Interviewer: The target is the Rap1a immunity protein domain-containing protein from Rhizobacter sp. Root404.

Target sequence: MHTNFDVESMIKNQIAAAIALLASNAVHAGFITGNELHDMYDKAPAHATAYVLGVFDTYATMRSCYVPSGVTGAQVSDVVRAFLKASPAVRHKPANELVRAISEEAWPCYGKKYEYPPYVPPK

Starting nanobody binder, numbered sequentially along the chain: QVQLQESGGGLVQPGGSLRLSCAASGSVTNILTMGWYRQAPGKQRELVAAINPGDITTYADSVKGRFTISRDNAKNTVYLQMNSLKPEDTAVYYCTAKLSLDSPRYWGQGTQVTVSS

Structure prediction before any mutation:
């Protein structure tokens, strides 16, 4: 048994394993899943709506496009609830990612861009 | 594997009406969304109308009040009633569908709509 060679090899393996664990621990944004948001619509619908509208407003700004005129916050929340109900297979995914995907499906961008600066809201 | 077949396109005078239909067939057990896009010569493809879960509809601003989307879930068929047609509505109209939120979007082969005197 070669103590120096074996110890060095063990240390290298432990360091490599630790580095691999750190590299594999990507941080995903989001504190709740689609399952939790779906349940929240039953238990605390005002909280679910507030969460959804917060994500929607943030995402809409990042998409560089606006929803059509007349779309209300209540309508956005109703759309998200309907898509979640219809999509049980994906509910394990982060809720913020689901809200984004639902928003893109319901209101696809049409090449509109939100030019910076100045911000000029639609009508 | 899903196939989409459009029908109902054609030539119509300004102010006229057409009704497009699109039937989905193949391995179809549930369809999340269905809709219509159009592409005029030299233009980008654009959404015309979509129908989502809960029968919630979305329309392009240029067609609101003139076009109506609906679907028959028992037949896996979507319809587009187009009224008060204008020459600007001339395009190839494509049916589209998604089976789930993270699935690919399926496309039909398109049907020509021509609005001309």
């Amino acid at each position: 048994m070669h103590t120096n060679f074996d110890v060095e090899s063990m240390i290298k393996n432990q360091i490599a394993a630790a580095i691999a664990l750190l590299a594999s621990n990507a941080v995903h944004a989001g504190f709740i899943t689609g399952n939790e948001l779906h349940d929240m619509y039953d238990k605390a619908p005002a909280h679910a709506t507030a969460y959804v509208l917060g994500v929607f407003d943030t995402y809409a700004t990042m998409r560089s496009c606006y929803v059509p005129s007349g779309v209300t916050g209540a309508q956005v929340s109703d759309v998200v609830r309907a898509f979640l109900k219809a999509s049980p297979a994906v509910r394990h995914k982060p809720a913020n990612e689901l809200v984004r995907a639902i928003s893109e499906e319901a209101w696809p961008c049409y090449g509109k861009k939100y030019e910076y600066p100045p911000y000029v809201p639609p009508k | 594997q899903v196939q989409l077949q459009e029908s109902g396109g054609g030539l119509v005078q300004p102010g006229g009406s057409l009704r497009l239909s699109c039937a989905a067939s193949g391995s179809v057990t549930n369809i999340l969304t269905m809709g219509w896009y159009r592409q005029a010569p030299g233009k980008q493809r654009e959404l015309v109308a979509a129908i989502n879960p809960g029968d919630i509809t979305t329309y392009a601003d240029s067609v609101k009040g003139r076009f109506t989307i609906s679907r028959d879930n028992a037949k896996n068929t979507v319809y587009l009633q187009m009224n008060s047609l204008k020459p600007e509505d001339t395009a190839v109209y494509y049916c589209t569908a998604k089976l789930s939120l993270d699935s690919p979007r399926y496309w039909g082969q398109g049907t020509q709509v021509t609005v001309s005197s």

Designer: Every structure and binding effect here is a computational prediction, not a measurement.

Interviewer: With G54D, would you expect a stronger or weaker binder?

Designer: Much weaker, by the predictions. The binder's Gly54, in CDR2, only grazes the target's Ala82, and the aspartate mutant has no reliable placement on the target. So slight a contact doesn't explain the loss.

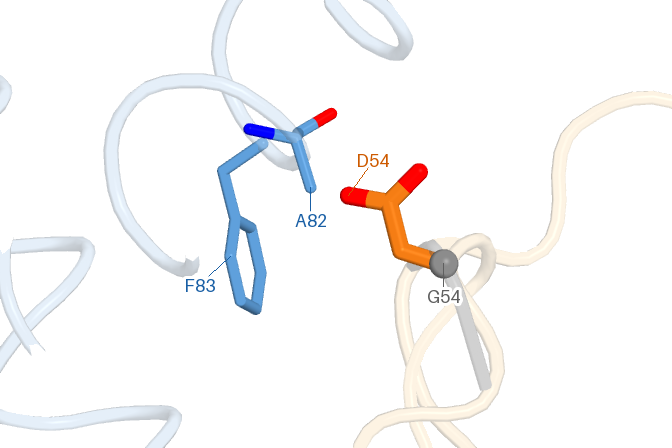
G54D laid onto the earlier design's pose near target Ala82 and Phe83, with the old side chain gray, the new one orange and target residues blue. Each close-up shows one of several predicted models, with close polar atoms joined by dashes; a bond that most other predictions lack is treated as absent in the text.

Interviewer: Is binding impaired by L101Y?

Designer: Yes, it's predicted to be severely impaired. The binder's Leu101, in CDR3, rests against target Phe83, Ala101 and Ile102, while the mutant yields no trustworthy complex. That nonpolar patch may be a poor home for tyrosine's hydroxyl.

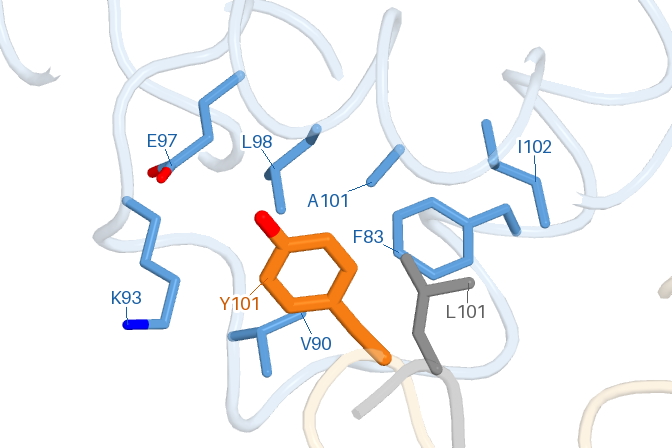
L101Y with target Phe83, Val90, Lys93, Glu97, Leu98, Ala101 and Ile102.

Interviewer: Is binding diminished in the G54E mutant?

Designer: Yes, sharply, in the model. Glutamate reaches farther than aspartate, but again the light touch on target Ala82 gives way to an uncertain placement, leaving no new contacts to interpret.

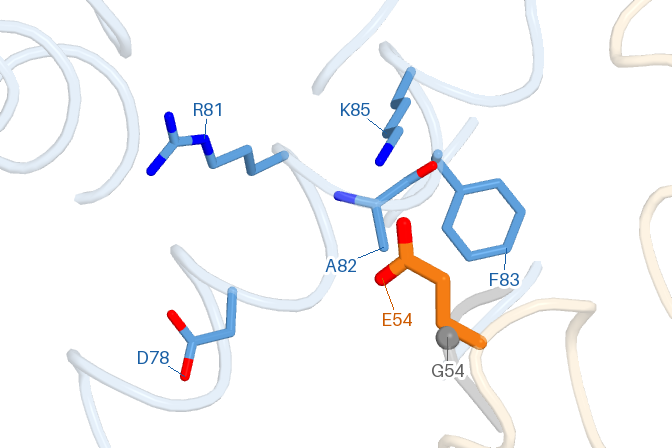
G54E laid onto the earlier design's pose, with target Asp78, Arg81, Ala82, Phe83 and Lys85.

Interviewer: Consider L101Q. Does it raise, lower or preserve binding?

Designer: It greatly lowers predicted binding, and no dependable complex emerges. Glutamine is close to leucine in size, so its polar amide is the likely problem beside target Phe83 and Ile102.

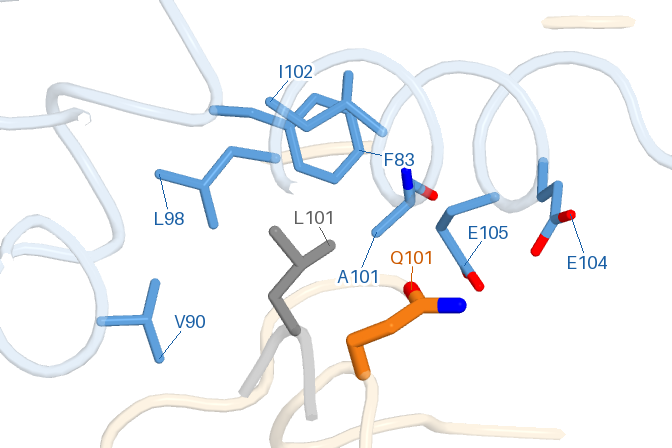
L101Q laid onto the earlier design's pose, with target residues including Phe83, Ala101 and Ile102.

Interviewer: Does the nanobody bind better with K98W?

Designer: No, it's expected to bind far worse. The binder's Lys98, in CDR3, just brushes target Glu105, and with tryptophan the binding position becomes unclear. The positive charge near that acid may matter more than the faint contact suggests.

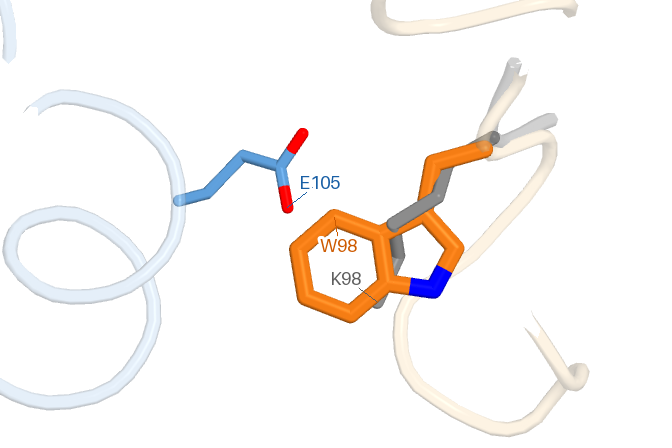
K98W laid onto the earlier design's pose, near target Glu105.

Interviewer: Should K98N go into affinity maturation?

Designer: No, it seems to undermine modelled binding badly, again without a credible complex. A small polar residue fails just as a large aromatic one does, which points to lysine's charge or reach toward target Glu105. The starting sequence remains the working design.

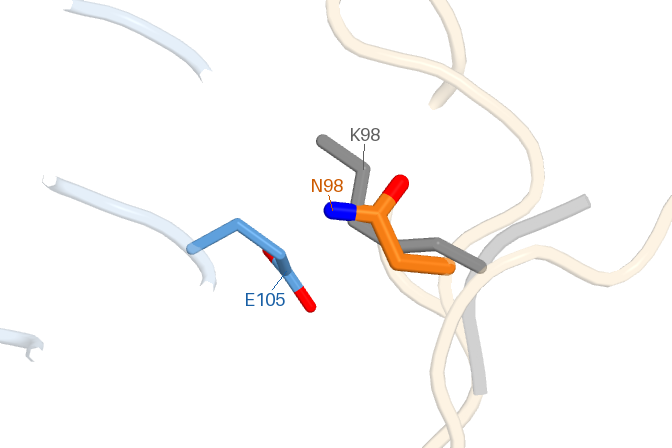
K98N laid onto the earlier design's pose, near target Glu105.

Interviewer: If N52L were made, would you call the binder stronger or weaker?

Designer: Stronger, as predicted. The binder's Asn52, in CDR2, lies against target Phe83, whereas leucine meets Val79, Glu105 and Ala106. A hydrocarbon side chain plausibly suits this largely nonpolar surface better than an amide. Binder Thr33 loses Phe83, but Ile56 gains target Asp78, and Thr58 adds contact with target Ala106 and a hydrogen bond to Trp107. This becomes the working design.

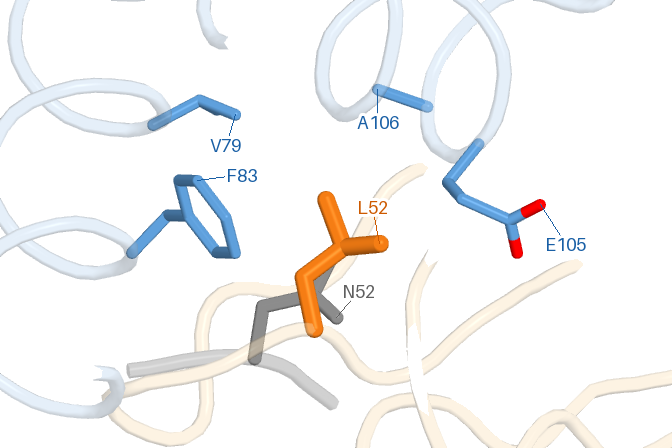
N52L with target Val79, Phe83, Glu105 and Ala106.

Interviewer: Does L101F impair binding?

Designer: No, predicted binding is preserved. Phenylalanine keeps leucine's contacts with target Phe83 and Ala101 and extends to Val90, Lys93 and Leu98. The patch evidently has room for a nonpolar ring, but the extra contacts bring no clear gain, so leucine stays.

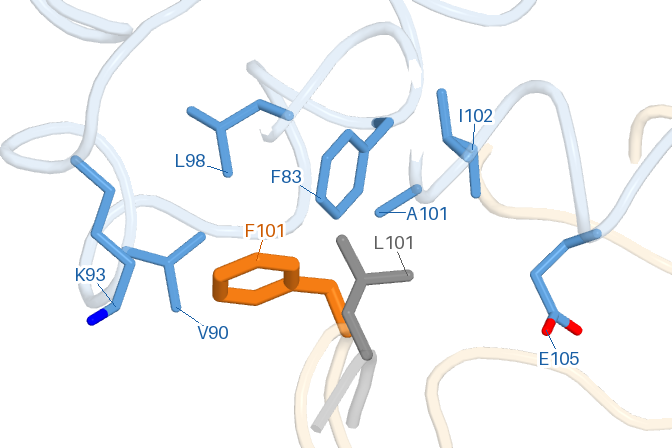
L101F with target residues including Phe83, Val90, Lys93, Leu98 and Ala101.

Interviewer: With Leu52 in place, is binding diminished by G54E?

Designer: No, it's greatly enhanced in the prediction. Glutamate sits against target Ala82, which glycine hardly reached, and the binder settles differently. Its Thr33 and Leu52 pick up target Phe83 and its Glu46 meets Tyr110, while Leu52 leaves Glu105 and Ile56 leaves Asp78.

The same edit did very badly beside Asn52, so its benefit depends on Leu52, perhaps because leucine seats the loop where glutamate can help. The working design is now N52L+G54E.

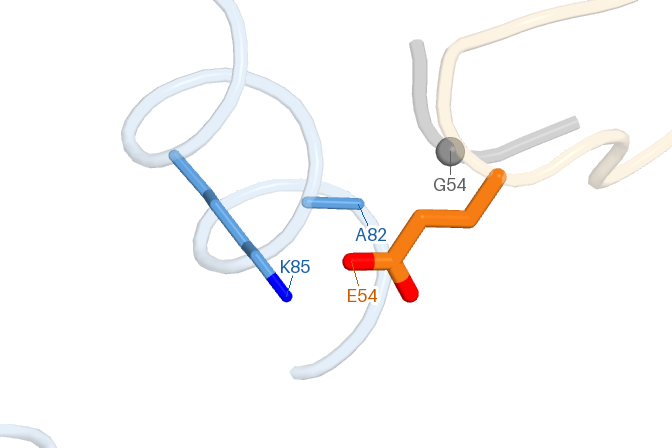
G54E with target Ala82 and Lys85.

Interviewer: Take P53I. Does it raise, lower or preserve binding?

Designer: It lowers computed binding a great deal. Isoleucine touches the same target residues as this CDR2 proline: Ala82, Phe83 and Ala86. But the binder moves, its Glu54 and Ile56 lose target Ala82 and Val79, and its Leu47 loses a backbone hydrogen bond to Tyr110. Proline's rigid ring probably holds the loop in shape for its neighbors.

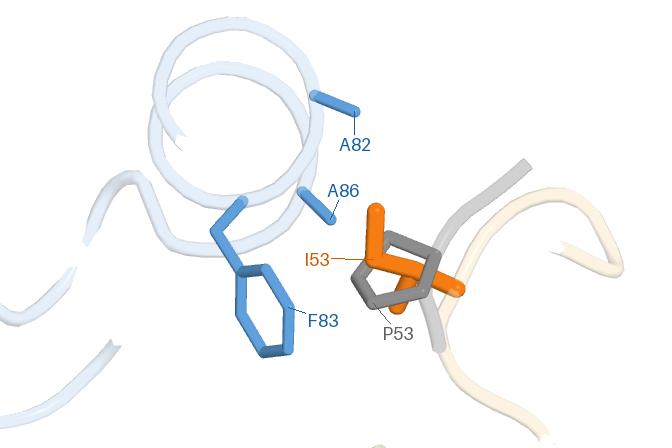
P53I with target Ala82, Phe83 and Ala86.

Interviewer: Does the current working design bind better with L101Y?

Designer: No, worse, according to the model. Tyrosine keeps target Phe83, Val90 and Ala101, trades Ile102 for Lys93 and Leu98, and hydrogen-bonds to Glu97. The binder repositions, and although its Lys98 gains a salt bridge to target Glu105, its Thr33 and Leu52 come off Phe83. Since phenylalanine was tolerated earlier, I suspect that accommodating the hydroxyl costs packing elsewhere.

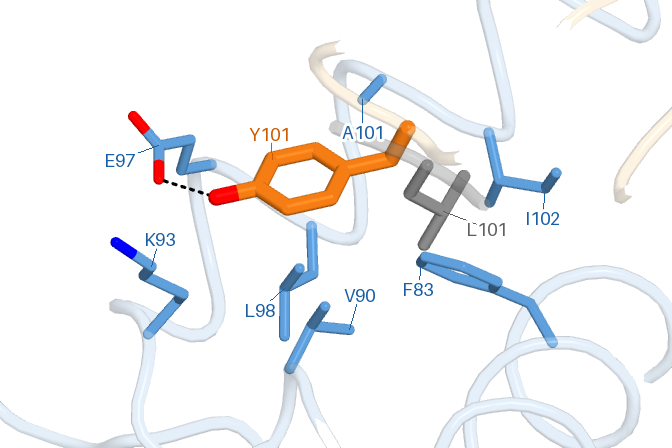
L101Y with target residues including Phe83, Val90, Glu97 and Ile102.

Interviewer: Is L101D one to take into affinity maturation?

Designer: No, it looks very damaging to predicted binding. Leucine's contacts with target Phe83, Val90, Ala101 and Ile102 shrink to a glancing touch on Val90. A short, charged side chain is presumably unable to cover that greasy patch. The reoriented binder gains a salt bridge from its Glu54 to target Lys85 and a hydrogen bond from its Asp61 to target Tyr66, but these don't compensate.

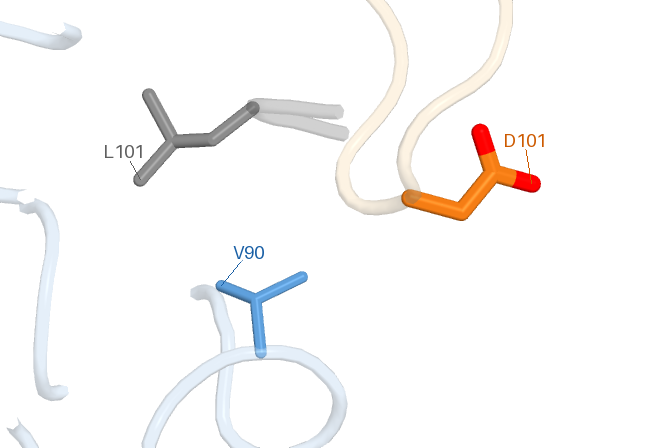
L101D near target Val90, with the old binder laid onto the new pose.

Interviewer: Would L32S give a stronger or weaker binder?

Designer: A weaker one, the model says. The binder's Leu32, in CDR1, leans on target Phe83, which serine scarcely reaches. Binder Thr33 also loses its packing against target Glu105, and Leu101 loses Val90. Salt bridges form from binder Glu54 and Lys98 to target Lys85 and Glu105, yet the nonpolar cover seems to be worth more.

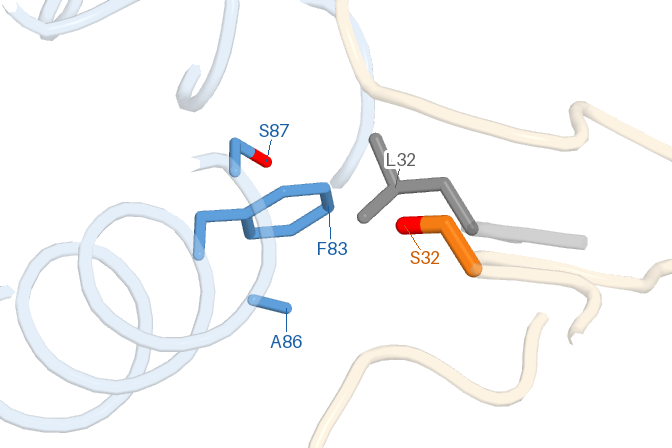
L32S with target Phe83, Ala86 and Ser87.

Interviewer: Is binding impaired by R105W?

Designer: Yes, it's expected to suffer. The binder's Arg105, in CDR3, forms a salt bridge with target Glu105, while tryptophan can only lie against it. Binder Thr33 loses target Phe83, and Thr58 loses its hold on Ala106. The same Glu54 and Lys98 salt bridges appear without rescuing the mutant, so a positive charge at binder position 105 looks valuable.

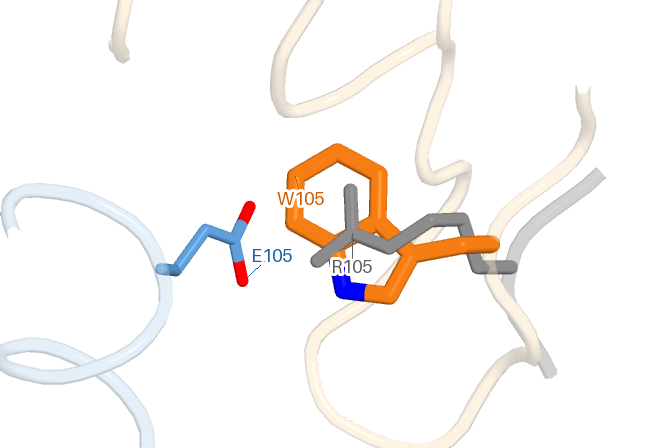
R105W with target Glu105.

Interviewer: Is binding diminished in the I56R mutant?

Designer: No, it's undiminished in the prediction. Like the CDR2 isoleucine it replaces, arginine contacts target Val79, probably through its hydrocarbon stem. It also reaches Asp78, though without a salt bridge, and binder Glu54 pairs with target Lys85. With no clear gain, Ile56 stays.

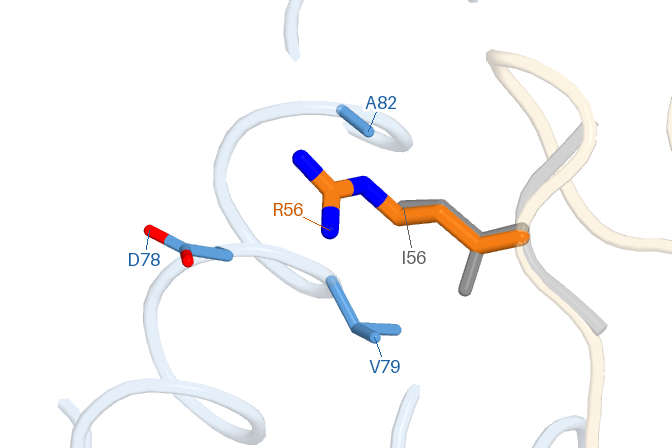
I56R with target Asp78, Val79 and Ala82.

Interviewer: Consider Y59S. Is binding raised, lowered or preserved?

Designer: Preserved, as modelled. The binder's Tyr59, in CDR2, only skims target Pro68, and serine does likewise, with some movement of the binder. The ring appears to add little at the interface, and the working design is unchanged.

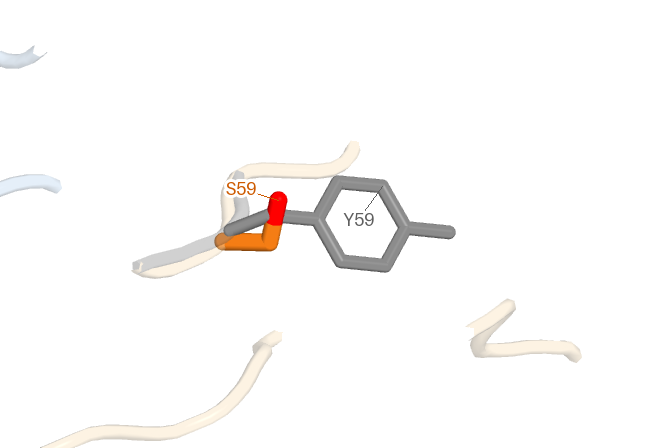
Y59S, with the old binder laid onto the new pose and no target residue close enough to be drawn.

Interviewer: Does the nanobody bind better with L52F?

Designer: No, it's predicted to bind worse. Phenylalanine retains leucine's contacts with target Phe83 and Ala106 and adds Glu105. However, binder Thr58 loses both its packing against Ala106 and its hydrogen bond to that residue's backbone. The ring may be too bulky to let Thr58 sit close.

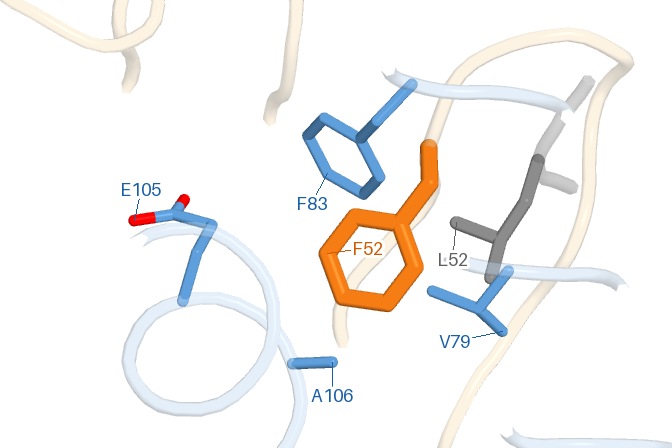
L52F with target Val79, Phe83, Glu105 and Ala106.

Interviewer: Should Y59R go into affinity maturation?

Designer: It's optional, as computed binding seems unaffected. Arginine swaps tyrosine's faint touch on target Pro68 for no lasting contact. The binder adjusts, its Lys64 losing a hydrogen bond to the backbone of target Ser69 and its Asp102 losing Val90, at little apparent cost. The working design keeps Tyr59.

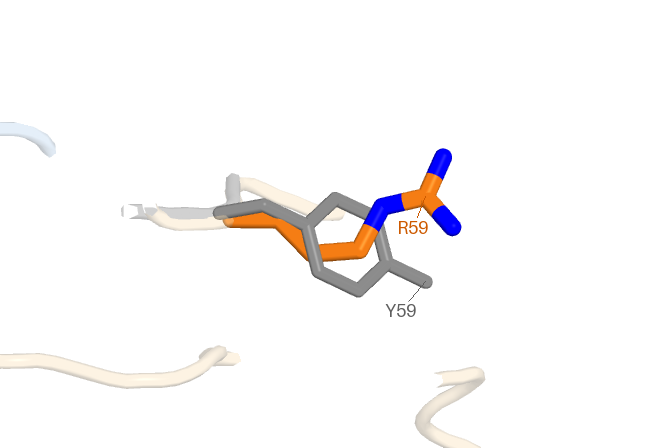
Y59R, with no target residue close enough to be drawn.

Interviewer: If R105K were made, would the binder be stronger or weaker?

Designer: Neither; predicted binding is comparable. The binder moves, but lysine keeps arginine's salt bridge to target Glu105. Set beside the tryptophan mutant, this suggests that charge matters more than arginine's particular shape. Arg105 stays.

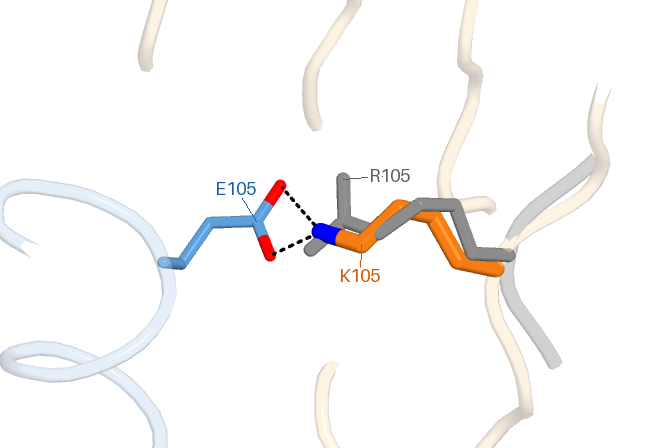
R105K with target Glu105.

Interviewer: Which design comes out best overall?

Designer: N52L+G54E, which has a confidently modelled interface and is predicted to bind far better than the starting nanobody.

Its sequence is: QVQLQESGGGLVQPGGSLRLSCAASGSVTNILTMGWYRQAPGKQRELVAAILPEDITTYADSVKGRFTISRDNAKNTVYLQMNSLKPEDTAVYYCTAKLSLDSPRYWGQGTQVTVSS

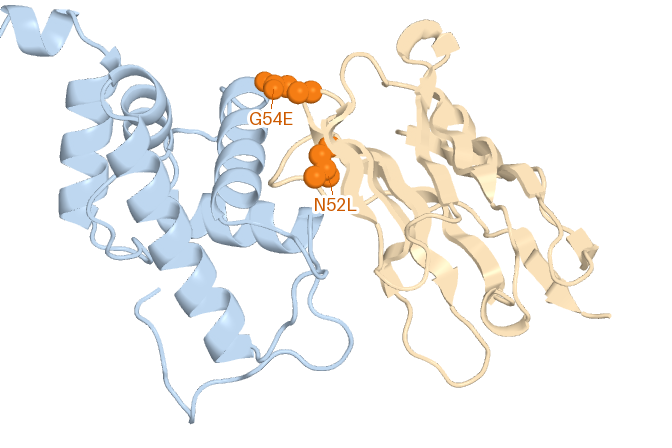
The whole final complex, with the target pale blue, the binder pale orange and the side chains changed by N52L+G54E as orange spheres.

Interviewer: What does this target want from a binder?

Designer: The predictions favor nonpolar cover around the target's helical Phe83, supplied by the binder's Leu32, Thr33, Leu52, Pro53 and Leu101. Binder position 52 does best with leucine, ahead of asparagine and phenylalanine, and position 101 takes leucine or phenylalanine. Pro53 is worth keeping, and glutamate at 54 helps once Leu52 is present.

They also favor positive charge facing target Glu105, with lysine at binder position 98 and arginine or lysine at 105. Binder positions 56 and 59 are more forgiving. Binder Thr58's hydrogen bond to target Ala106 and Asp102's salt bridge to target Lys93 support the modelled interface, though neither binder residue was edited.

They disfavor polar or charged groups at binder position 101, serine at 32, and acids at 54 alongside Asn52. They also warn against judging an edit by its added contacts, since a new hydrogen bond or salt bridge often fails to make up for lost packing.